Client: I want to learn what makes a nanobody fit this target, the fructose-specific EIIABC component of a bacterial PTS sugar-uptake system, possibly just one domain of it. The target sequence is: MKNTELINEELIEIESNATTKEEALFEVATIAYNAGRVTNKEFYYTCLLDRERESTTGFGNGFAIPHAKEDIVKEPTIIVVRLNNEVSWNSLDNKPVKMLVALAIPEKYKGITHLKLLANLSENLLEEEFRKQLLYATNKEGLCVTIKKIMEG
The starting nanobody is: QVKLQQSGGGLVQPGGSLRLSCAASESVSRGYLMGWYRQAPGNQRELVATIIYPAIAEYADSVKGRFTISRDNAKNTVYLQMNNLEPGDTAVYYCNLRRITRGDDGPDYWGQGTQVTVSS

Structure prediction before any mutation:
């Protein structure tokens, strides 16, 4: 079985108090590390920051999709952080971010794999109903089911 | 089906710049991955840059900071701006359009190829 879960409830935070991009990305890395998905928290955090410096991952409509592909990532993983505060992200639509859907990909997966996952996530985030399901989910379980439904086949 | 028409390319000195264009014959909507690949003699075709709608770009490490991919949706055209060119960038550059929806790996569409030569 392809029983490597892209996401589970350990990878979801719906009440984050982060107020800056750096705080939010550090929280993403911490969540990924605590769930056993990355072997080095600080290195993963640095990779996420480096990717942001290339160009914004602020997708728009209140979402960012931080992402990195590294050999310290054990399994393909989605980390979700919903922010209590709006956070500046230099998003494509010049609006702040309220929610992160981060993607971590093991280096051993060829480049096309992360591009397909990133593109699938991006396409779904264009749909207002999907965004509402994430933003207004009342618990981690519902959020997890919603993401699994569109990301795992 | 979709046809991709490339333009641009040519001979340039090290440090120079070129801009490649790739126009799709039909309107392409969201759900497509557009990008540029290149192939030097004796090598496999390699990804150079890809753009995910609306404008999220990914680049090969060898071209980061020097190449910029962009998209004009009104013209159904993707561009590759190549700056500070090096001899190692010499290759045939191919535009690619790939459908990415719901695990479906539909057919790739390829442009005809455009030669880029960086030589003093």
């Amino acid at each position: 079985m392809k029983n490597t879960e892209l996401i589970n409830e350990e990878l979801i935070e719906i009440e984050s108090n982060a107020t800056t991009k750096e705080e939010a990305l550090f929280e993403v890395a911490t969540i990924a590390y605590n769930a056993g998905r990355v072997t080095n928290k600080e290195f993963y955090y640095t990779c996420l920051l480096d990717r942001e410096r290339e160009s914004t991952t602020g997708f728009g409509n209140g979402f960012a999709i931080p992402h990195a592909k590294e050999d310290i990532v054990k399994e393909p993983t989605i980390i979700v952080v919903r922010l209590n505060n709006e956070v500046s992200w230099n998003s494509l639509d010049n609006k702040p971010v309220k929610m992160l859907v981060a993607l971590a990909i093991p280096e051993k997966y060829k480049g096309i794999t992360h591009l397909k996952l990133l593109a699938n996530l991006s396409e779904n985030l264009l749909e207002e109903e999907f965004r509402k399901q994430l933003l207004y989910a009342t618990n981690k379980e519902g959020l997890c089911v919603t993401i699994k439904k569109i990301m795992e086949g | 089906q979709v046809k991709l028409q490339q333009s641009g390319g040519g001979l340039v000195q090290p440090g120079g710049s070129l801009r490649l264009s790739c126009a799709a014959s039909e309107s392409v909507s969201r759900g497509y991955l557009m990008g540029w690949y290149r192939q030097a003699p004796g090598n496999q075709r390699e990804l150079v840059a890809t753009i995910i709608y609306p404008a999220i770009a990914e680049y090969a490490d060898s071209v980061k900071g020097r190449f910029t991919i962009s998209r004009d949706n009104a013209k159904n055209t993707v561009y590759l701006q190549m700056n500070n060119l090096e001899p190692g960038d010499t290759a045939v550059y191919y535009c690619n359009l790939r459908r990415i929806t719901r695990g479906d790996d539909g057919p790739d569409y390829w442009g005809q190829g455009t030669q880029v030569t960086v030589s003093s």
What does the site look like?

Consultant: It is a mostly helical face with a greasy middle and a charged rim. The target's I112, L115, L118 and A119 offer hydrophobic surface, with L126 further along. Around them sit the target's R51, K116 and K69, which are basic, and E54, E123 and E127, which are acidic. F59 and L92 form another hydrophobic patch, in loops. The structures here are computer predictions, and each outcome is judged from those models and their interface scores, not from measurement.

Client: And how does the starting binder sit on it?

Consultant: Three binder loops do most of the work. In CDR1, R30 pairs with the target's E127 and L33 packs on L115. In CDR2, I52 covers L118 and A119, Y53 packs on L126, and E58 pairs with R51. In CDR3, I100 packs on A119 and D105 pairs with K116. K64, in the framework, pairs with E54. That is the first baseline.

Client: Start with CDR3: I100→F and D105→S together. Is binding to the target diminished in this variant?

Consultant: No, it is predicted to be undiminished, about level with the baseline, which stays. I100 touches only the target's A119, while F100 spreads over I112, L115, K116 and A119. D105 gives up its salt bridge with K116, and S105 finds no steady partner. The wider aromatic contact may offset the lost charge pair, though the two substitutions aren't separated.

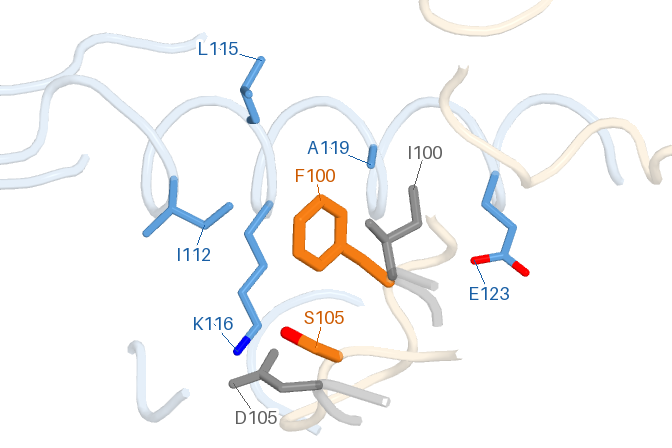
I100→F and D105→S, with the old side chains gray, the new ones orange and target residues including L115, K116 and A119 blue. These views use one predicted model apiece and draw its polar contacts as dashes; a bond that most other predictions lack is treated as absent in the text.

Client: Now CDR1, with R30→Y and G31→H. Were the binder to carry both, how would it fare against the target relative to the baseline?

Consultant: Likely much worse, so the baseline stays. R30 packs on the target's L126 and pairs with E127, while G31 only brushes E123. With Y30 and H31 the model settles on no trustworthy placement, so no new contacts can be read. Tyrosine has no positive charge to offer E127, which may be part of the problem.

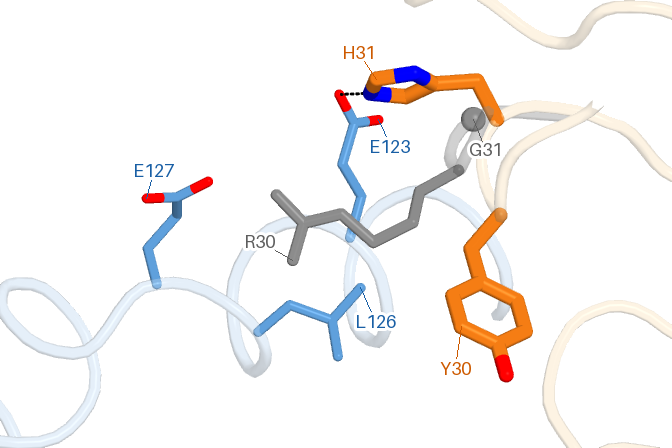
R30→Y and G31→H beside the target's E123, L126 and E127.

Client: Next is CDR2, with Y53→N and A55→I. Relative to the baseline, is this variant a tighter or a looser binder of the target?

Consultant: Tighter, by prediction, and it becomes the new baseline. Y53 packs on the target's L126; N53 instead hydrogen-bonds to S122. A55 has no steady contact, but I55 packs on T56, T57, F59 and L92, and its backbone hydrogen-bonds to R51. E58 loses its salt bridge with R51 along the way. A larger hydrophobic side chain plausibly suits the F59 and L92 patch, but the pair is only tested together.

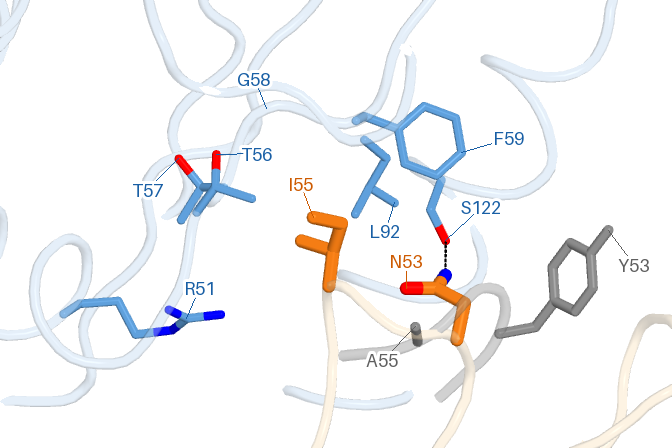
Y53→N and A55→I, the old binder laid onto the new pose, near the target's R51, F59, L92 and S122.

Client: Four substitutions follow: G31→Y and Y32→W in CDR1, T50→E and I56→L in CDR2. Do they improve complementarity at the interface with the target?

Consultant: No, binding is predicted to worsen greatly, and the baseline is kept. Before the change, G31's backbone hydrogen-bonds to the target's E123, Y32 grazes that same residue, T50 lies lightly against L115, and I56 packs on L118. Afterwards the predicted complex is too uncertain to interpret. Glutamate at 50 would put a charge near hydrophobic L115, a possible cost, but no single substitution can be blamed.

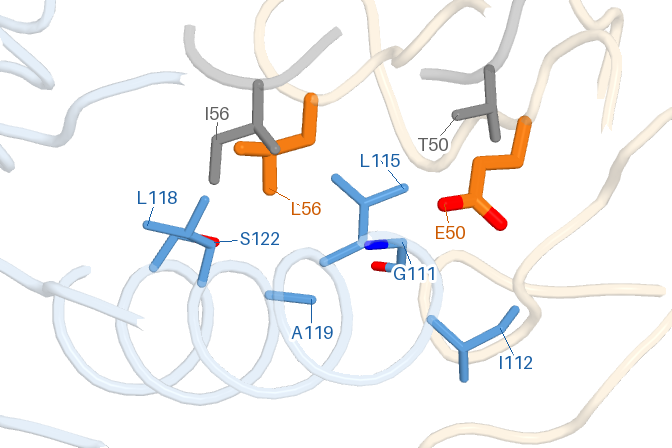
T50→E and I56→L near target residues including L115, L118 and A119.

Client: Another set of four: G31→H, I52→L, I56→F and R102→Y, the last in CDR3. Is binding to the target diminished?

Consultant: Yes, severely diminished in the prediction, so the baseline holds. I52 packs on the target's L115 and A119, I56 packs on L118, and G31 has its backbone bond to E123. R102 only skims K149, I150 and G153. The new side chains have no reliable pose to read. Phenylalanine is bulkier than isoleucine and may crowd position 56, but that remains a guess within a group of four.

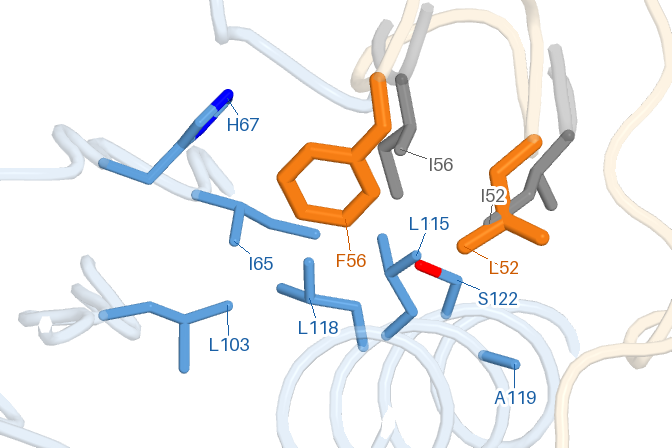
I52→L and I56→F near target residues including L115, L118 and A119.

Client: Something gentler in CDR2, then: I52→V and I55→L. How would the binder fare against the target relative to the baseline?

Consultant: Likely far worse, and the baseline remains. V52 keeps the target's A119 but loses L115. L55 still packs on T56, T57, F59 and L92, yet its backbone bond to R51 is gone. Elsewhere, D105 loses its salt bridge with K116. These losses point the right way, but they don't fully explain so large a drop from such mild changes.

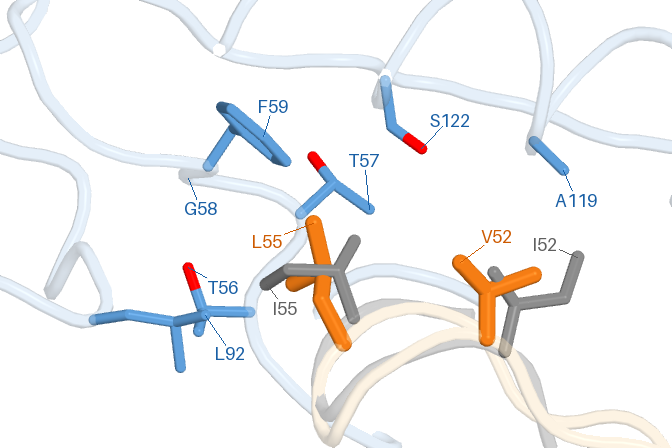
I52→V and I55→L near target residues including F59, L92 and A119.

Client: I55→L again, now with P54→A beside it. Is this variant a tighter or a looser binder than the baseline?

Consultant: Looser, by prediction, so it isn't carried forward. P54 packs on the target's L92, and A54 holds nothing steadily. L55 keeps F59 and L92 but loses T56, T57 and the backbone bond to R51. The whole pose shifts, and E58 regains its salt bridge with R51 without rescuing the design. Alanine's smaller side chain may leave L92 less covered.

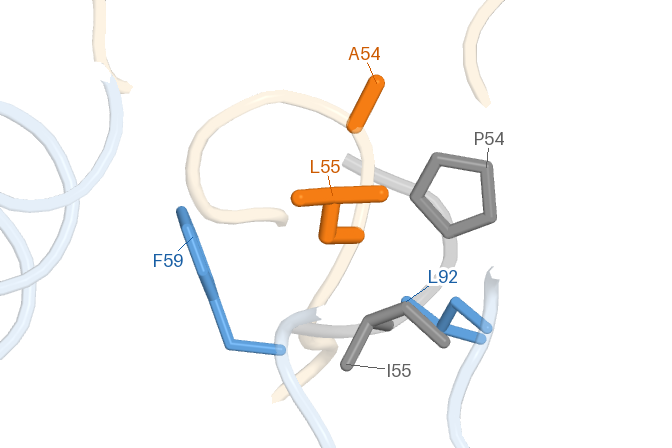
P54→A and I55→L, the old binder laid onto the new pose, near the target's F59 and L92.

Client: Four at once: A57→L in CDR2, with R98→I, I100→F and R102→K in CDR3. Does the set improve complementarity with the target?

Consultant: Yes, binding is predicted to improve, and this is the new baseline. F100 packs on the target's K116, A119, N120 and E123, where I100 reaches only the first two. I98 packs on I112, as R98 did. K102 lies lightly against E152 and G153, and position 57 has no steady contact before or after. D105's salt bridge with K116 is lost. The larger aromatic ring may help by covering more surface, but credit belongs to the set.

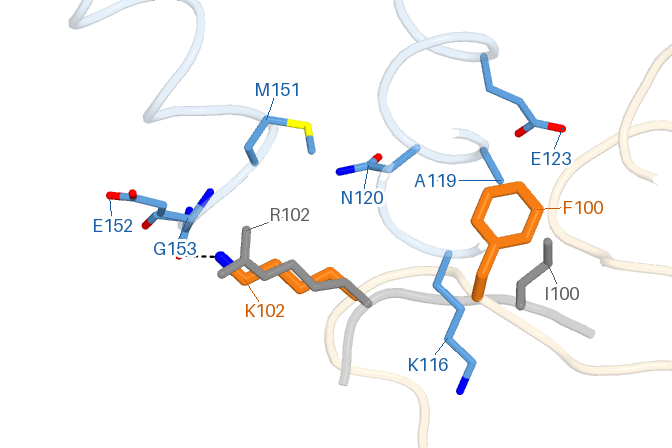
I100→F and R102→K near target residues including K116, A119, E123 and E152.

Client: What of G31→L in CDR1 with I52→Y in CDR2? Is binding to the target diminished?

Consultant: No, it is predicted to hold about level, and the baseline stays. L31 loses the backbone bond to the target's E123. Y52 keeps A119, adds packing on S122 and E123, and hydrogen-bonds to E123. One tie to E123 seems to replace another, which may be why the result is flat.

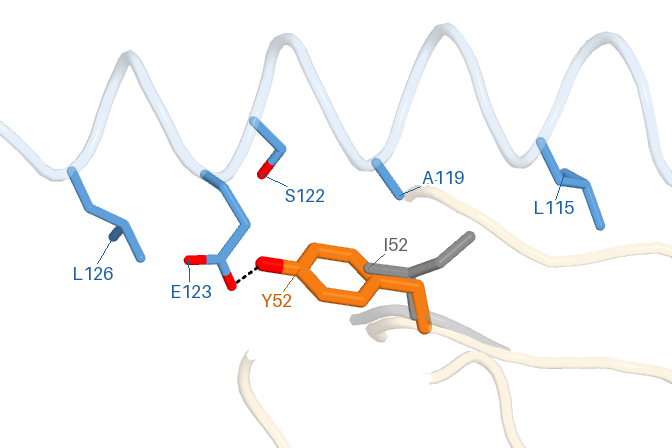
I52→Y near target residues including A119, S122 and E123.

Client: Now R30→A in CDR1 and I98→T in CDR3. How would the binder fare relative to the baseline?

Consultant: Likely far worse, so the baseline stands. R30 packs on the target's E123 and L126, pairs with E127, and hydrogen-bonds to the backbone of E123. A30 only grazes L126. T98 loses I98's packing on I112. Alanine can supply neither the charge nor the reach of arginine, a likely large part of the loss, though T98 may add to it.

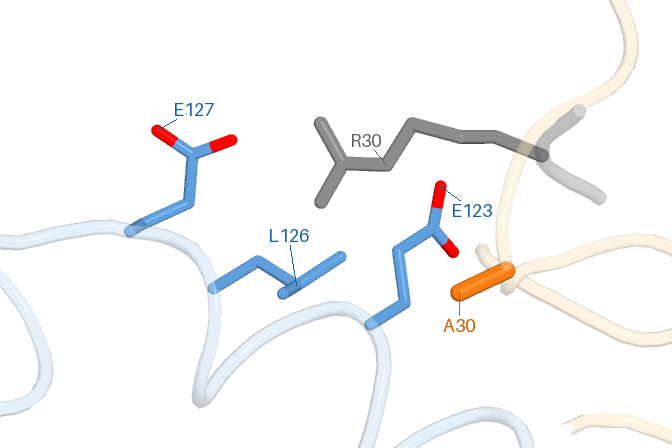
R30→A near the target's E123, L126 and E127.

Client: N53→Y and F100→I would restore two starting residues. Tighter or looser?

Consultant: Looser, by prediction, and the baseline is unchanged. Y53 swaps the hydrogen bond to the target's S122 for packing on L126. I100 keeps A119 but drops K116, N120 and E123. I55 also loses its backbone bond to R51 and its packing on T56 and T57. The smaller I100 covers less, a possible contributor, but the pair is not separated.

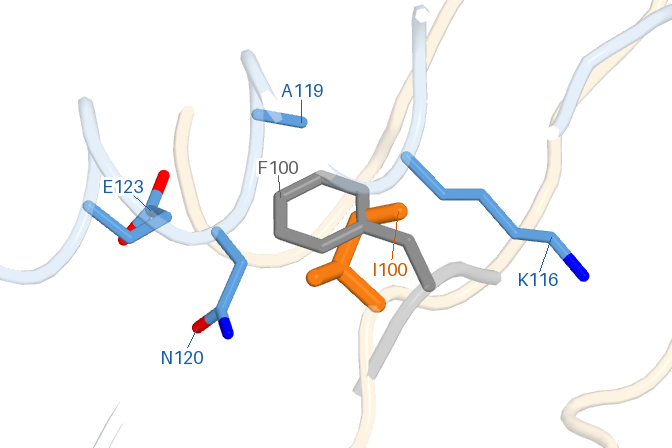
F100→I near the target's K116, A119, N120 and E123.

Client: Two aliphatic swaps: L33→I in CDR1 and I52→V in CDR2. Do they improve complementarity with the target?

Consultant: Yes, binding is predicted to improve, and the variant becomes the baseline. I33 keeps the target's L115 and trades I112 for K116, while V52 keeps A119. Elsewhere, E58 packs on L115 and D105 recovers its salt bridge with K116. Slightly reshaped hydrophobic side chains may let the neighbors settle better, but neither swap is tested alone.

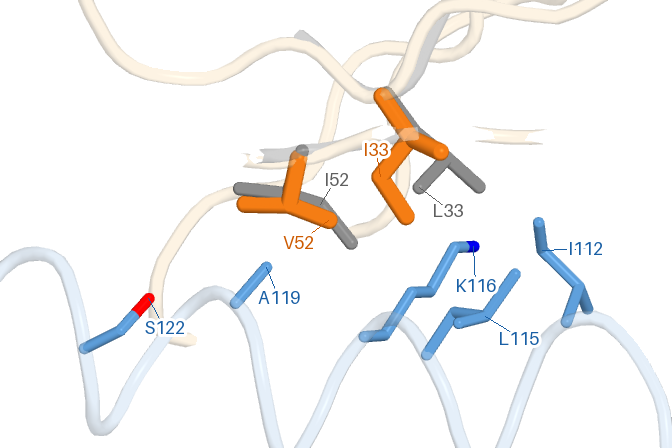
L33→I and I52→V near target residues including I112, L115, K116 and A119.

Client: In CDR3, F100→I returns with K102→R. Is binding to the target diminished?

Consultant: No, it is predicted to be about level, and the baseline stays. I100 keeps the target's A119 and loses E123. K102 hydrogen-bonds to the backbone of K149; R102 does so to the backbone of M151 and also packs on E152. Both residues are long and positively charged, which may be why the swap is tolerated.

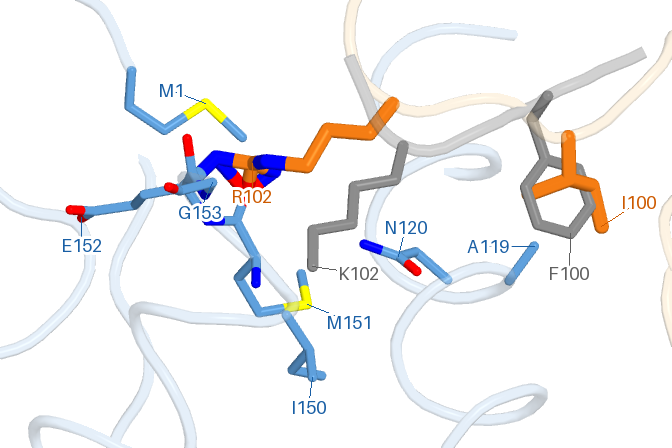
F100→I and K102→R near target residues including A119, M151 and E152.

Client: Four more: R30→L and Y32→D in CDR1, I55→T in CDR2, R99→Y in CDR3. How would they fare relative to the baseline?

Consultant: Likely far worse, and the baseline holds. L30 makes no steady contact, so the salt bridge with the target's E127 and the packing on E123 and L126 all go. D32 no longer grazes E123. T55 keeps its backbone bond to R51 but loses G58 and F59. Position 99 touches nothing steadily either way. Losing arginine's charge beside E127 is a plausible major cost, shared with the other changes.

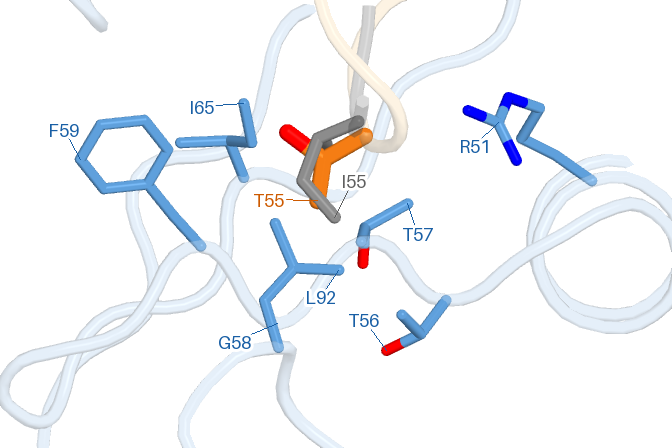
I55→T near target residues including R51, F59 and L92.

Client: And N53→S with E58→V, both in CDR2: tighter or looser?

Consultant: Much looser, by prediction; the baseline is kept. E58 pairs with the target's K69, hydrogen-bonds to H114, and packs on H114 and L115. V58 retains only L115. S53 just brushes S122, where N53 has a hydrogen bond. Valine cannot replace glutamate's negative charge, which probably matters here, though S53 may share the blame.

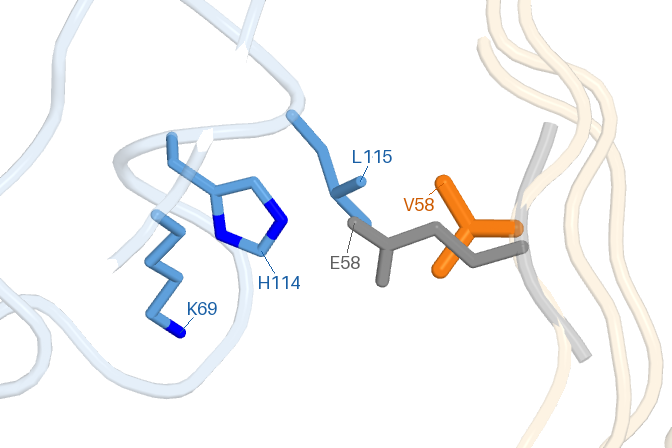
E58→V near the target's K69, H114 and L115.

Client: Next, G31→Y and I33→Q in CDR1, V52→Y and I55→Q in CDR2. Do these improve complementarity with the target?

Consultant: No, binding is predicted to worsen greatly, so nothing changes in the baseline. I33 packs on the target's L115 and K116, V52 on A119, and I55 on the F59 and L92 patch, while G31's backbone bonds to E123. The variant yields no dependable pose. Polar glutamine is a poor match for the hydrophobic surroundings of 33 and 55, one possible reason among four substitutions.

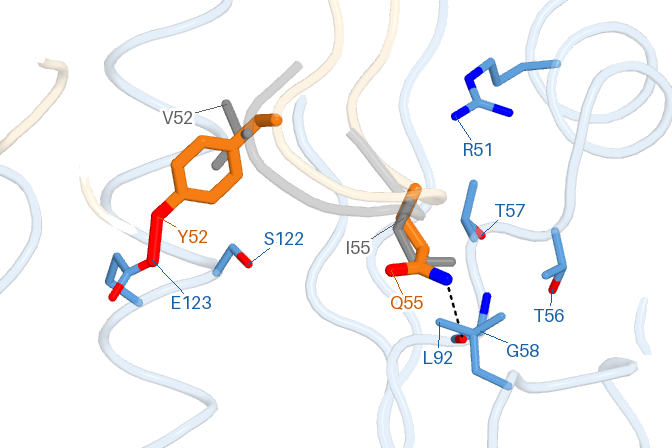
V52→Y and I55→Q near target residues including R51, T57, L92 and E123.

Client: Then R30→V, V52→H, I56→N and I98→W, spread over all three loops. Is binding to the target diminished?

Consultant: Yes, greatly diminished by prediction, and the baseline stays. V30 barely reaches the target's E123 and loses E127. H52 keeps A119 and gains a hydrogen bond to E123. N56 packs on L115 and L118 and hydrogen-bonds to the backbone of L115, while W98 still packs on I112. The new contacts don't make up the deficit, and the lost charge pair at position 30 may weigh heavily.

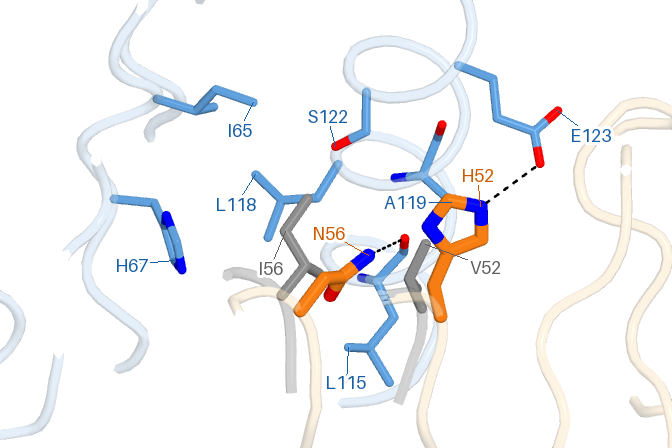
V52→H and I56→N near target residues including L115, L118, A119 and E123.

Client: Finally, I55→L in CDR2 with F100→M in CDR3. How would the binder fare relative to the baseline?

Consultant: Likely worse, so the baseline stands. L55 keeps every contact of I55 and adds the target's I65; M100 keeps A119 and E123. The losses lie elsewhere: P54 leaves L92, and D105 loses its salt bridge with K116. The direct contacts don't explain the result.

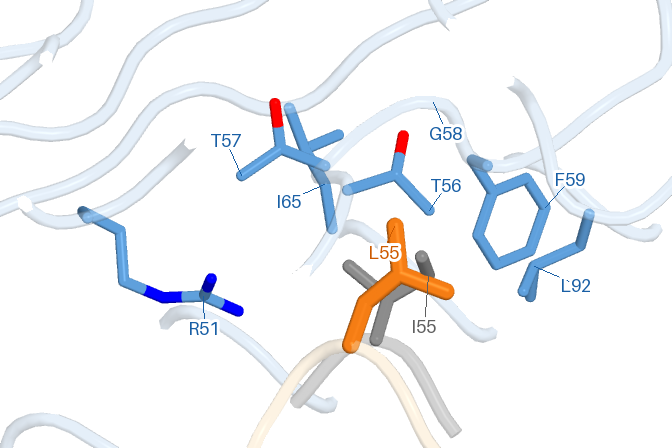
I55→L near target residues including R51, F59, I65 and L92.

Client: So which design is the overall best?

Consultant: The one that gained L33→I and I52→V, on top of Y53→N, A55→I, A57→L, R98→I, I100→F and R102→K. It is predicted to be far better than the start, with a confident modelled interface. Its sequence is: QVKLQQSGGGLVQPGGSLRLSCAASESVSRGYIMGWYRQAPGNQRELVATIVNPIILEYADSVKGRFTISRDNAKNTVYLQMNNLEPGDTAVYYCNLIRFTKGDDGPDYWGQGTQVTVSS

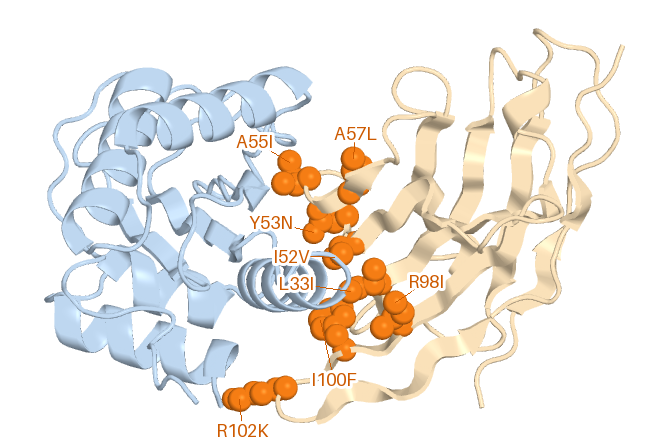
The whole final complex, target pale blue and binder pale orange, with side chains that differ from the start as orange spheres.

Client: What, then, does this target want from a binder?

Consultant: The predictions favor a hydrophobic center held by charged edges. At binder position 30, keep arginine for the target's E123, L126 and E127: tyrosine, alanine, leucine and valine all appear in far worse variants, though always with other changes. At 58, keep glutamate for K69 and H114; valine fails alongside N53→S. At 53, asparagine, which bonds to S122, is favored over tyrosine or serine, again only from paired changes.

At 55, the predictions favor isoleucine against F59 and L92. Leucine, threonine and glutamine never appear in an improved variant, and even leucine's good contacts don't rescue it. Small aliphatic residues suit 33 and 52, where I33 and V52 arrive together; tyrosine at 52 is level once and part of a failure once. Isoleucine at 56 is the safest choice, since leucine, phenylalanine and asparagine all sit in failed groups.

In CDR3, isoleucine at 98 covers I112, and phenylalanine at 100 offers broad contact, though isoleucine there can hold level. A long, positive side chain suits 102. D105 can pair with K116, but one variant without it stays level, so it looks useful rather than essential.

Avoid stripping charge from 30 or 58, putting polar groups at 33 or 55, and placing histidine or tyrosine at 31, where the predictions favor glycine.